Side-chain changes in a minibinder against a Bacteroidota shikimate kinase

The binder covered a broad surface of shikimate kinase, spanning glycine-containing loops near the N-terminus, a helical patch of aromatic and charged side chains, and loops and helices nearer the C-terminus. All structures and binding effects were computed, not measured.

Target sequence: MRIFIIGFMASGKTTIGKKLATKLNLPFIDLDKVIEEQQKTTIRLLIYEFGEERFRQIEKEALEIIIKQNENAVISAGGGTPCFFDNMEKMNASGITIYLEVDIPILVSRLANSKTDRPLIWGKSKSDLTAYAQSLLEKRNPFYNLAKHKISGKNLSADDIISLVGLKPKM

Starting binder, 75 residues: QSLIREVFYYLNQPYLSPAAYEYLRRAFAEAGFTSSQQDLLFDIIERIIRRAAAGDDDDDDDRDDLELLRAILSQ

Co-folded model of the target and the binder:
């Protein structure tokens, strides 16, 4: 059983995915970490050396390998992953896809208020961030809404996924 | 060559020098970003660099900032 967790940045994909994997006694796979392991470098260096287009090709290939090599896992993908190539179609064909839908004001608040540094901004920059998030989400929504399941709310949890999909936690 | 690759060069440095700030500001202006949009971009960039310097660069907040920055610059 493969379960793919998708959503916009700051939707909580990794945190919720890890908790879900624990509750189901399944491996957790972070696509970005797999890319870094396979390429033996950081995504920052991949983007610097090869650019965004090549990174998306590497991402597509890594997703294909994860599907081929892992019959049972919870997999978190980056916010852009579903939007490129046939990635969303491949995820739907090979597993359960779950879109974590979080309202724009909440996503913007999370992006503005990073826990490990001083917050982004005040006034105009928060307005600009909101405009970027709205525009990006409008472009990405057609892909996200192809997921088999959609869960909406402020404080989404692994238990919400288990209830919606009808999964049984392992004892 | 692309603006994304140039920005990511600086994300791998320990800090932004004044010359790097001036260079990137001009590059952002040439790409059509307004002054307030440039301020947002620099806030994101500085936050990423500061996390890397502190050794915190593999948390969820760092990934979100990197994804946001890439998405903005890919327009």
């Amino acid at each position: 059983m493969r379960i793919f967790i998708i959503g916009f940045m700051a939707s909580g994909k990794t945190t919720i995915g890890k908790k879900l994997a624990t509750k189901l006694n399944l491996p957790f796979i972070d696509l970005d970490k797999v890319i870094e392991e396979q390429q033996k470098t950081t995504i920052r260096l991949l983007i610097y050396e090869f650019g965004e287009e090549r990174f998306r090709q590497i991402e597509k290939e890594a997703l294909e390998i994860i599907i081929k090599q892992n019959e049972n896992a919870v997999i978190s993908a980056g916010g852009g992953t579903p939007c490129f190539f046939d990635n969303m179609e491949k995820m739907n064909a090979s597993g359960i896809t779950i879109y974590l839908e979080v309202d724009i004001p909440i996503l913007v608040s999370r992006l503005a208020n990073s826990k490990t540094d001083r917050p982004l901004i005040w006034g105009k920059s928060k307005s600009d961030l909101t405009a970027y998030a709205q525009s990006l989400l409008e472009k990405r929504n057609p892909f996200y809404n192809l997921a088999k399941h959609k869960i909406s709310g402020k404080n989404l949890s692994a238990d919400d996924i288990i209830s919606l999909v009808g999964l049984k936690p392992k004892m | 060559q692309s603006l994304i690759r140039e920005v990511f060069y600086y994300l791998n440095q320990p800090y932004l020098s004044p010359a790097a700030y001036e260079y990137l500001r001009r590059a952002f202006a040439e790409a059509g970003f307004t002054s307030s949009q440039q301020d947002l971009l620099f806030d994101i960039i500085e936050r990423i660099i500061r996390r890397a310097a502190a050794g915190d660069d593999d948390d969820d907040d760092d990934r979100d900032d990197l994804e946001l920055l890439r998405a903005i610059l890919s327009q």

Binder helix 1 lay against target residues Arg44 to Gly51, helix 3 against the region from Leu111 to Tyr132, and helix 4 near Met9, Thr14 and Arg140. Each trial modified the running best, initially the starting design. Below, changed residues belong to the binder and their contact partners to the target.

Trial 1. Asp64Tyr + Leu68Gln altered helix 4, where Asp64 touched Met9 and hydrogen-bonded to the Ala10 backbone, and Leu68 rested against Met9, Leu111 and Leu129. The predicted effect on binding was strongly negative. The variant could not be placed reliably, so its contacts were unknown. A bulky ring may have crowded the loop, or the polar glutamine may have suited its nonpolar surroundings poorly.

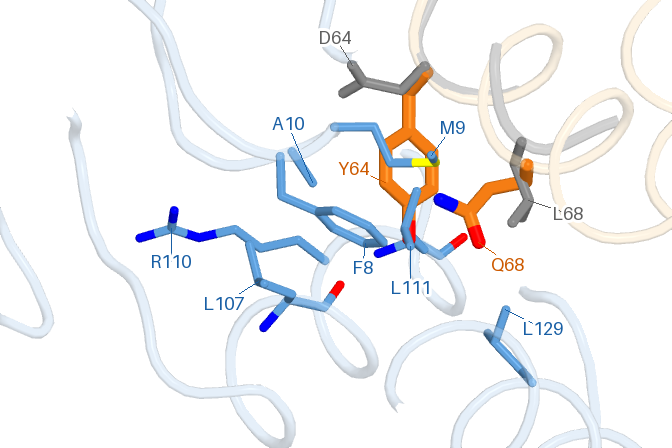
Asp64Tyr + Leu68Gln overlaid on the earlier pose, with old side chains gray, new ones orange, and target residues, including Met9, Ala10 and Leu111, blue. These views use one predicted model apiece and draw its polar contacts as dashes; the text follows the consensus of the predictions, so the two can differ.

Trial 2. Arg5Leu + Asp39Glu replaced a helix 1 arginine that hydrogen-bonded to the Tyr48 and Glu49 backbone, and a helix 3 aspartate that grazed Ser125. Predicted binding was weaker than for the running best. Leu5 touched only Tyr48, Glu39 remained peripheral, and binder Asp62 lost its salt bridge to Arg44. Leucine's inability to donate side-chain hydrogen bonds plausibly contributed.

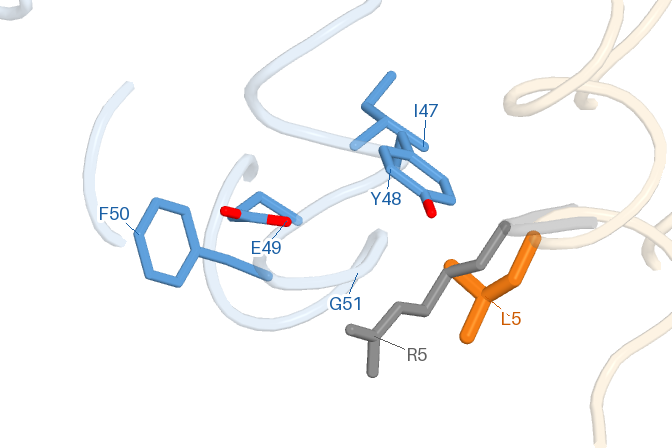
Arg5Leu beside target Tyr48, Glu49 and Gly51.

Trial 3. In Asp43Ser + Glu67Leu, the helix 3 aspartate had only skimmed the target, whereas Glu67 of helix 4 had touched Met9, hydrogen-bonded to the Gly79 and Gly80 backbone, and paired with Arg140. Against the running best, the variant was predicted to lose heavily. No dependable pose emerged. Removing the charge opposite Arg140 was a possible cause.

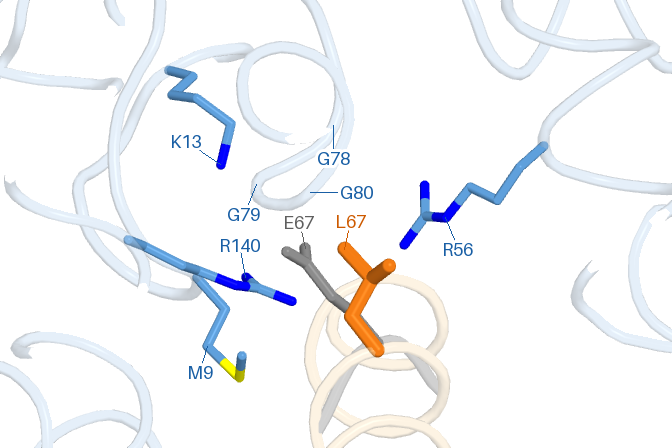
Glu67Leu overlaid on the earlier pose, with target Met9, Gly79, Gly80 and Arg140.

Trial 4. Glu46Arg + Glu67Asp reversed a helix 3 charge that had no stable target contact and shortened the acid facing Arg140. The computed effect was positive, and both changes were carried forward. Asp67 retained Met9 and the salt bridge but gave up the glycine hydrogen bonds, suggesting that these were dispensable. Arg46 found no steady partner, and the contacts did not clearly explain the gain.

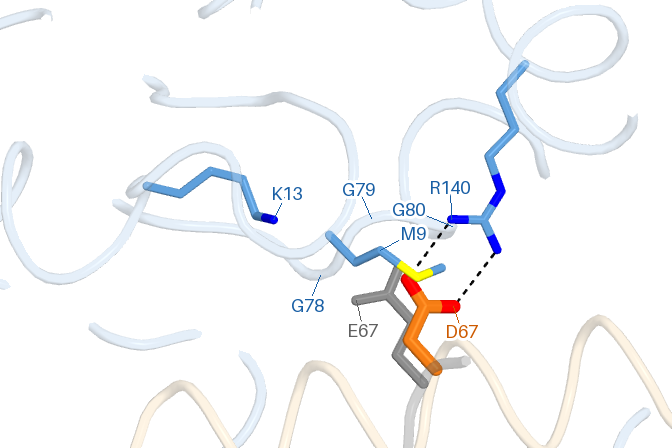
Glu67Asp with target Met9, Gly79 and Arg140.

Trial 5. Asp64Phe + Leu68Tyr put aromatic rings at two helix 4 positions that both touched Met9, with Asp64 also bonded to the Ala10 backbone and Leu68 contacting Leu129. Modelled binding was much weaker than for the running best. The binder's placement was uncertain. As in trial 1, this site may have lacked room for a ring or needed the aspartate's hydrogen bond.

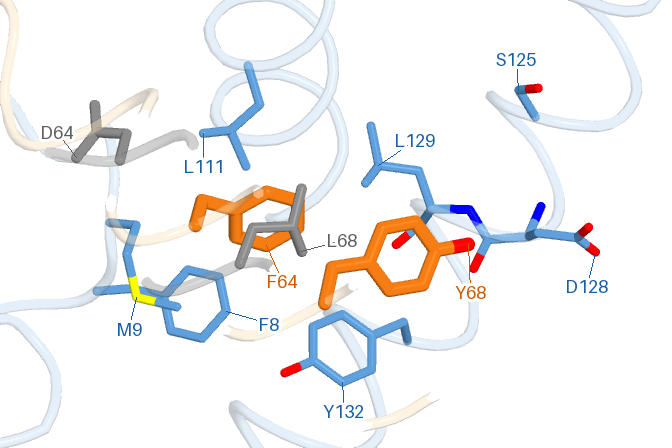
Asp64Phe + Leu68Tyr with target Met9, Leu111 and Leu129.

Trial 6. Asp60Glu + Ala71Gly lengthened a helix 4 acid hydrogen-bonded to Thr14 and Thr15 and removed a methyl group resting on Leu136. Against the running best, the pair was predicted to win, and both changes were kept. Glu60 reached Gly12 and hydrogen-bonded to the backbone of Lys13, Thr14 and Thr15 and to the Thr15 side chain, while Gly71 scarcely met Leu136. The extra methylene probably let the carboxylate settle among backbone amides, much as a phosphate would, although Asp60Glu was not tested alone.

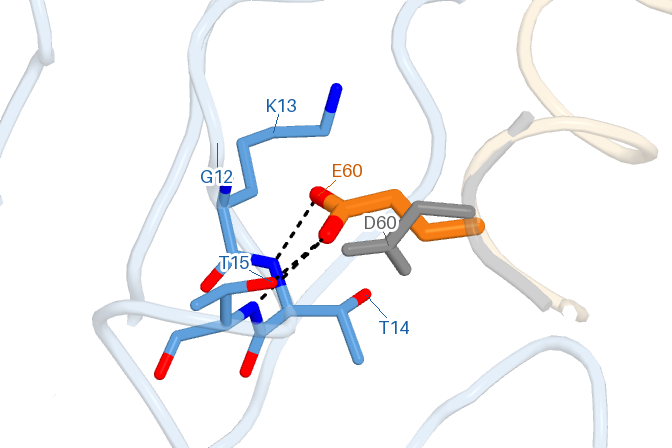
Asp60Glu with target Gly12, Lys13, Thr14 and Thr15.

Trial 7. Arg47Gln + Leu66Met changed a helix 3 arginine that bonded to the Leu111 backbone and lay against Leu120, and a helix 4 leucine contacting Arg44. The predicted effect was negative. Gln47 shifted to Ser114 and Thr116, and Met66 largely withdrew from Arg44. Glutamine may have been too short to reproduce the arginine's contacts.

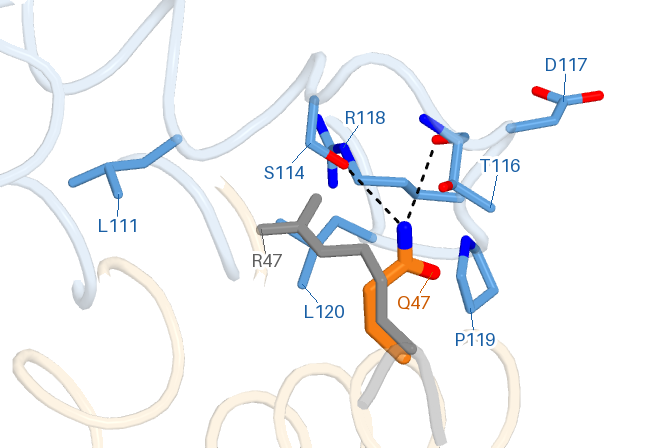
Arg47Gln with target Leu111, Ser114, Thr116 and Leu120.

Trial 8. Phe33Ile + Arg51Asp involved a loop residue and a helix 3 residue in marginal contact with Tyr132 and Ser114, respectively. Relative to the running best, computed binding was weaker. Ile33 remained marginal and Asp51 had no persistent partner, so the contacts left the decline unexplained.

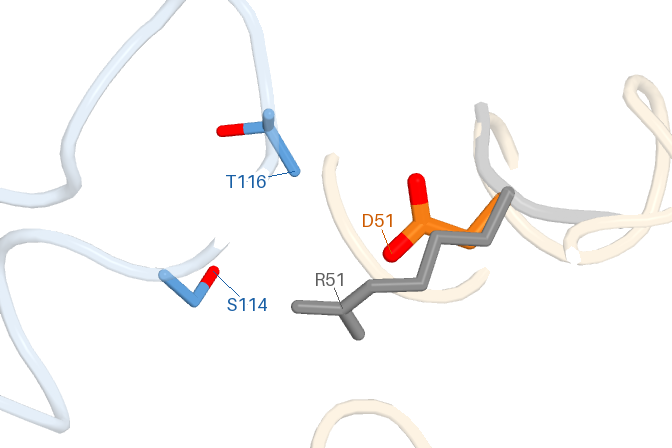
Arg51Asp with target Ser114 and Thr116.

Trial 9. Leu40Asn + Leu66Met replaced the helix 3 leucine seated against Asp128, Leu129 and Tyr132, along with the leucine beside Arg44. The variant was expected to lose to the running best by a wide margin. Both new residues made only glancing contact, and binder Ser36 and Gln37 lost interactions. Because Leu66Met also appeared in the milder decline of trial 7, lost nonpolar packing at position 40 was the likelier cause.

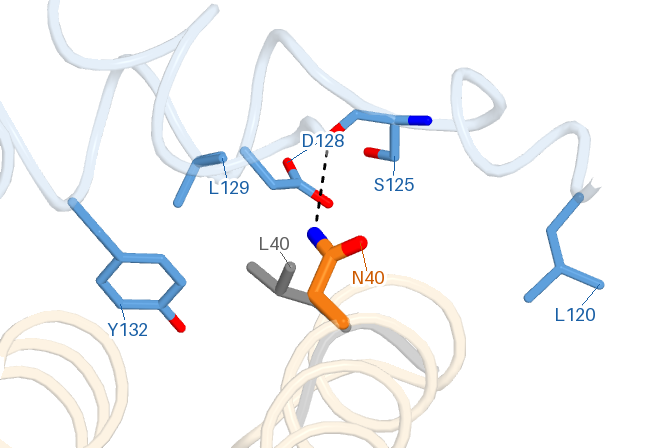
Leu40Asn with target Asp128, Leu129 and Tyr132.

Trial 10. Asn12Glu + Ile48Leu altered a helix 1 asparagine that touched Arg44 and Leu45 and hydrogen-bonded to the Arg44 backbone, and a helix 3 isoleucine that brushed Arg44. The modelled effect was negative. Glu12 kept only Leu45, although Leu48 gained packing and a backbone hydrogen bond with Arg44. Losing the asparagine's bond may have outweighed those additions.

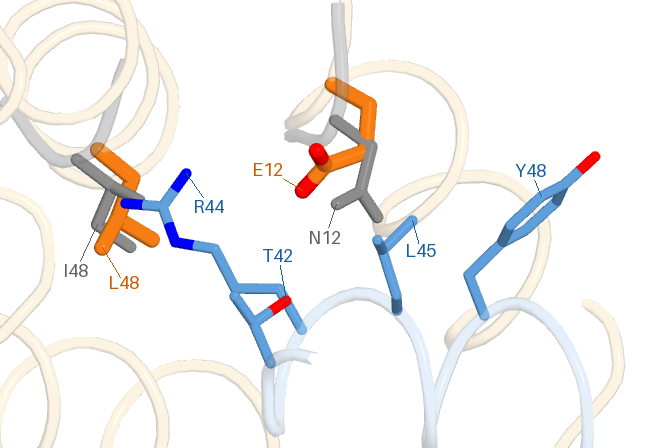
Asn12Glu + Ile48Leu with target Arg44 and Leu45.

Trial 11. Asn12Leu + Asp43Leu removed the same asparagine from beside Arg44 and an aspartate now resting on Leu120. Predicted binding was far weaker than for the running best. Leu12 touched Arg44, Leu45 and Tyr48 without a hydrogen bond, and Leu43 hardly reached Leu120. Binder Arg5 also lost its bond to Glu49, suggesting that added nonpolar surface did not compensate for polar anchoring.

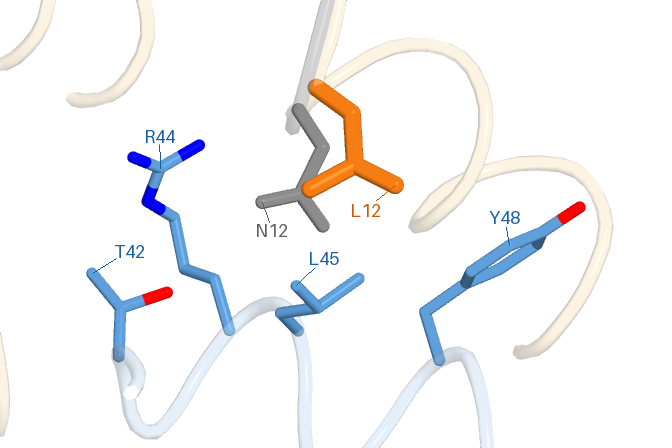
Asn12Leu with target Arg44, Leu45 and Tyr48.

Trial 12. Phe8Leu + Ile48Leu replaced the helix 1 ring lying across Arg44, Ile47 and Tyr48, and the isoleucine at the edge of Arg44. Against the running best, a large loss was predicted. Leu8 no longer reached Arg44, and binder Arg5 and Asn12 each lost a hydrogen bond. Leu48 behaved as in trial 10, so the ring probably helped to position helix 1.

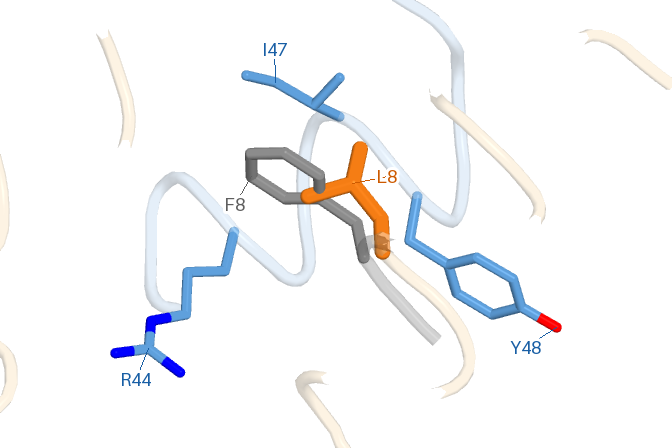
Phe8Leu with target Arg44, Ile47 and Tyr48.

Trial 13. Asn12Arg + Ala52Arg replaced the asparagine bonded to Arg44 and a helix 3 alanine that just reached that residue. The computed effect was strongly negative. Arg12 touched Leu45 and Tyr48 but lost the bond, while Arg52 brought positive charge close to Arg44. Repulsion may have compounded the missing hydrogen bond.

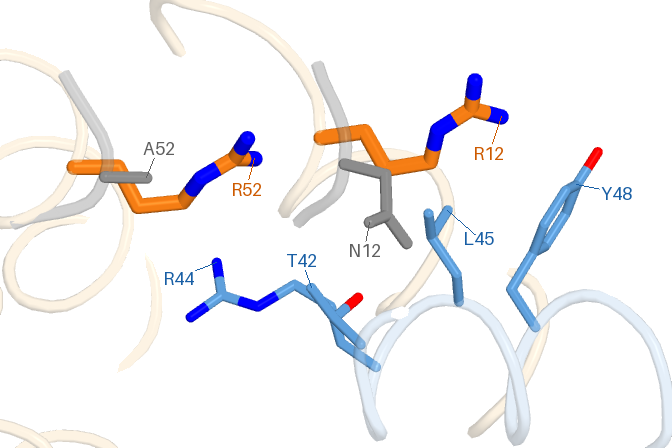
Asn12Arg + Ala52Arg with target Arg44, Leu45 and Tyr48.

Trial 14. Leu11Ile + Ser17Thr changed a helix 1 residue in faint contact with Arg44 and a loop residue without a steady partner. Predicted binding was about equivalent to that of the running best, which was retained. Both positions stayed peripheral, which presumably made these conservative changes tolerable.

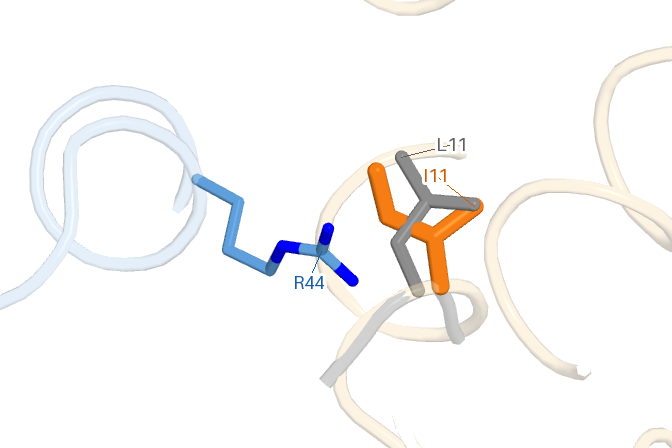
Leu11Ile with target Arg44.

Trial 15. Arg5Tyr + Ala52Glu replaced the arginine bonded to the Tyr48 and Glu49 backbone and the alanine near Arg44. Against the running best, the pair was predicted to lose. Binder Glu52 formed a salt bridge with Arg44, but Tyr5 merely rested on Tyr48. As with leucine in trial 2, packing apparently failed to replace the arginine's hydrogen bonds.

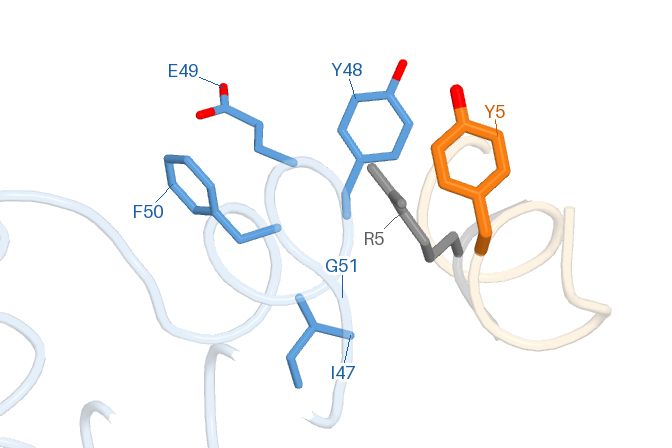
Arg5Tyr with target Tyr48, Glu49 and Gly51.

The best design overall came from trial 6 and carried Glu46Arg + Asp60Glu + Glu67Asp + Ala71Gly. Its interface was modelled with confidence, and it was predicted to bind better than the start.

Final sequence: QSLIREVFYYLNQPYLSPAAYEYLRRAFAEAGFTSSQQDLLFDIIRRIIRRAAAGDDDDEDDRDDLDLLRGILSQ

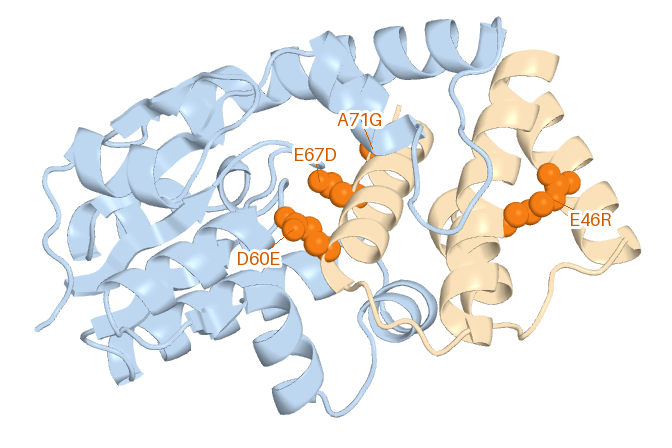
The final complex, with the target pale blue, the binder pale orange, and side chains differing from the start as orange spheres.

Because changes came in pairs, individual preferences remained inferences. On binder helix 4, the predictions favored a glutamate at 60 reaching the target backbone from Lys13 to Thr15, an acid at 67 opposite Arg140, and Asp64 and Leu68 beside Met9. On helix 3, they favored nonpolar Leu40 against target Leu129 and Tyr132, and the long Arg47 spanning Leu111 and Leu120. On helix 1, they favored aromatic Phe8 flanked by Arg5 and Asn12, both hydrogen-bonded to the target backbone. They disfavored trading those bonds for packing alone, placing rings at 64, making positions 40 or 68 polar, and adding positive charge beside target Arg44.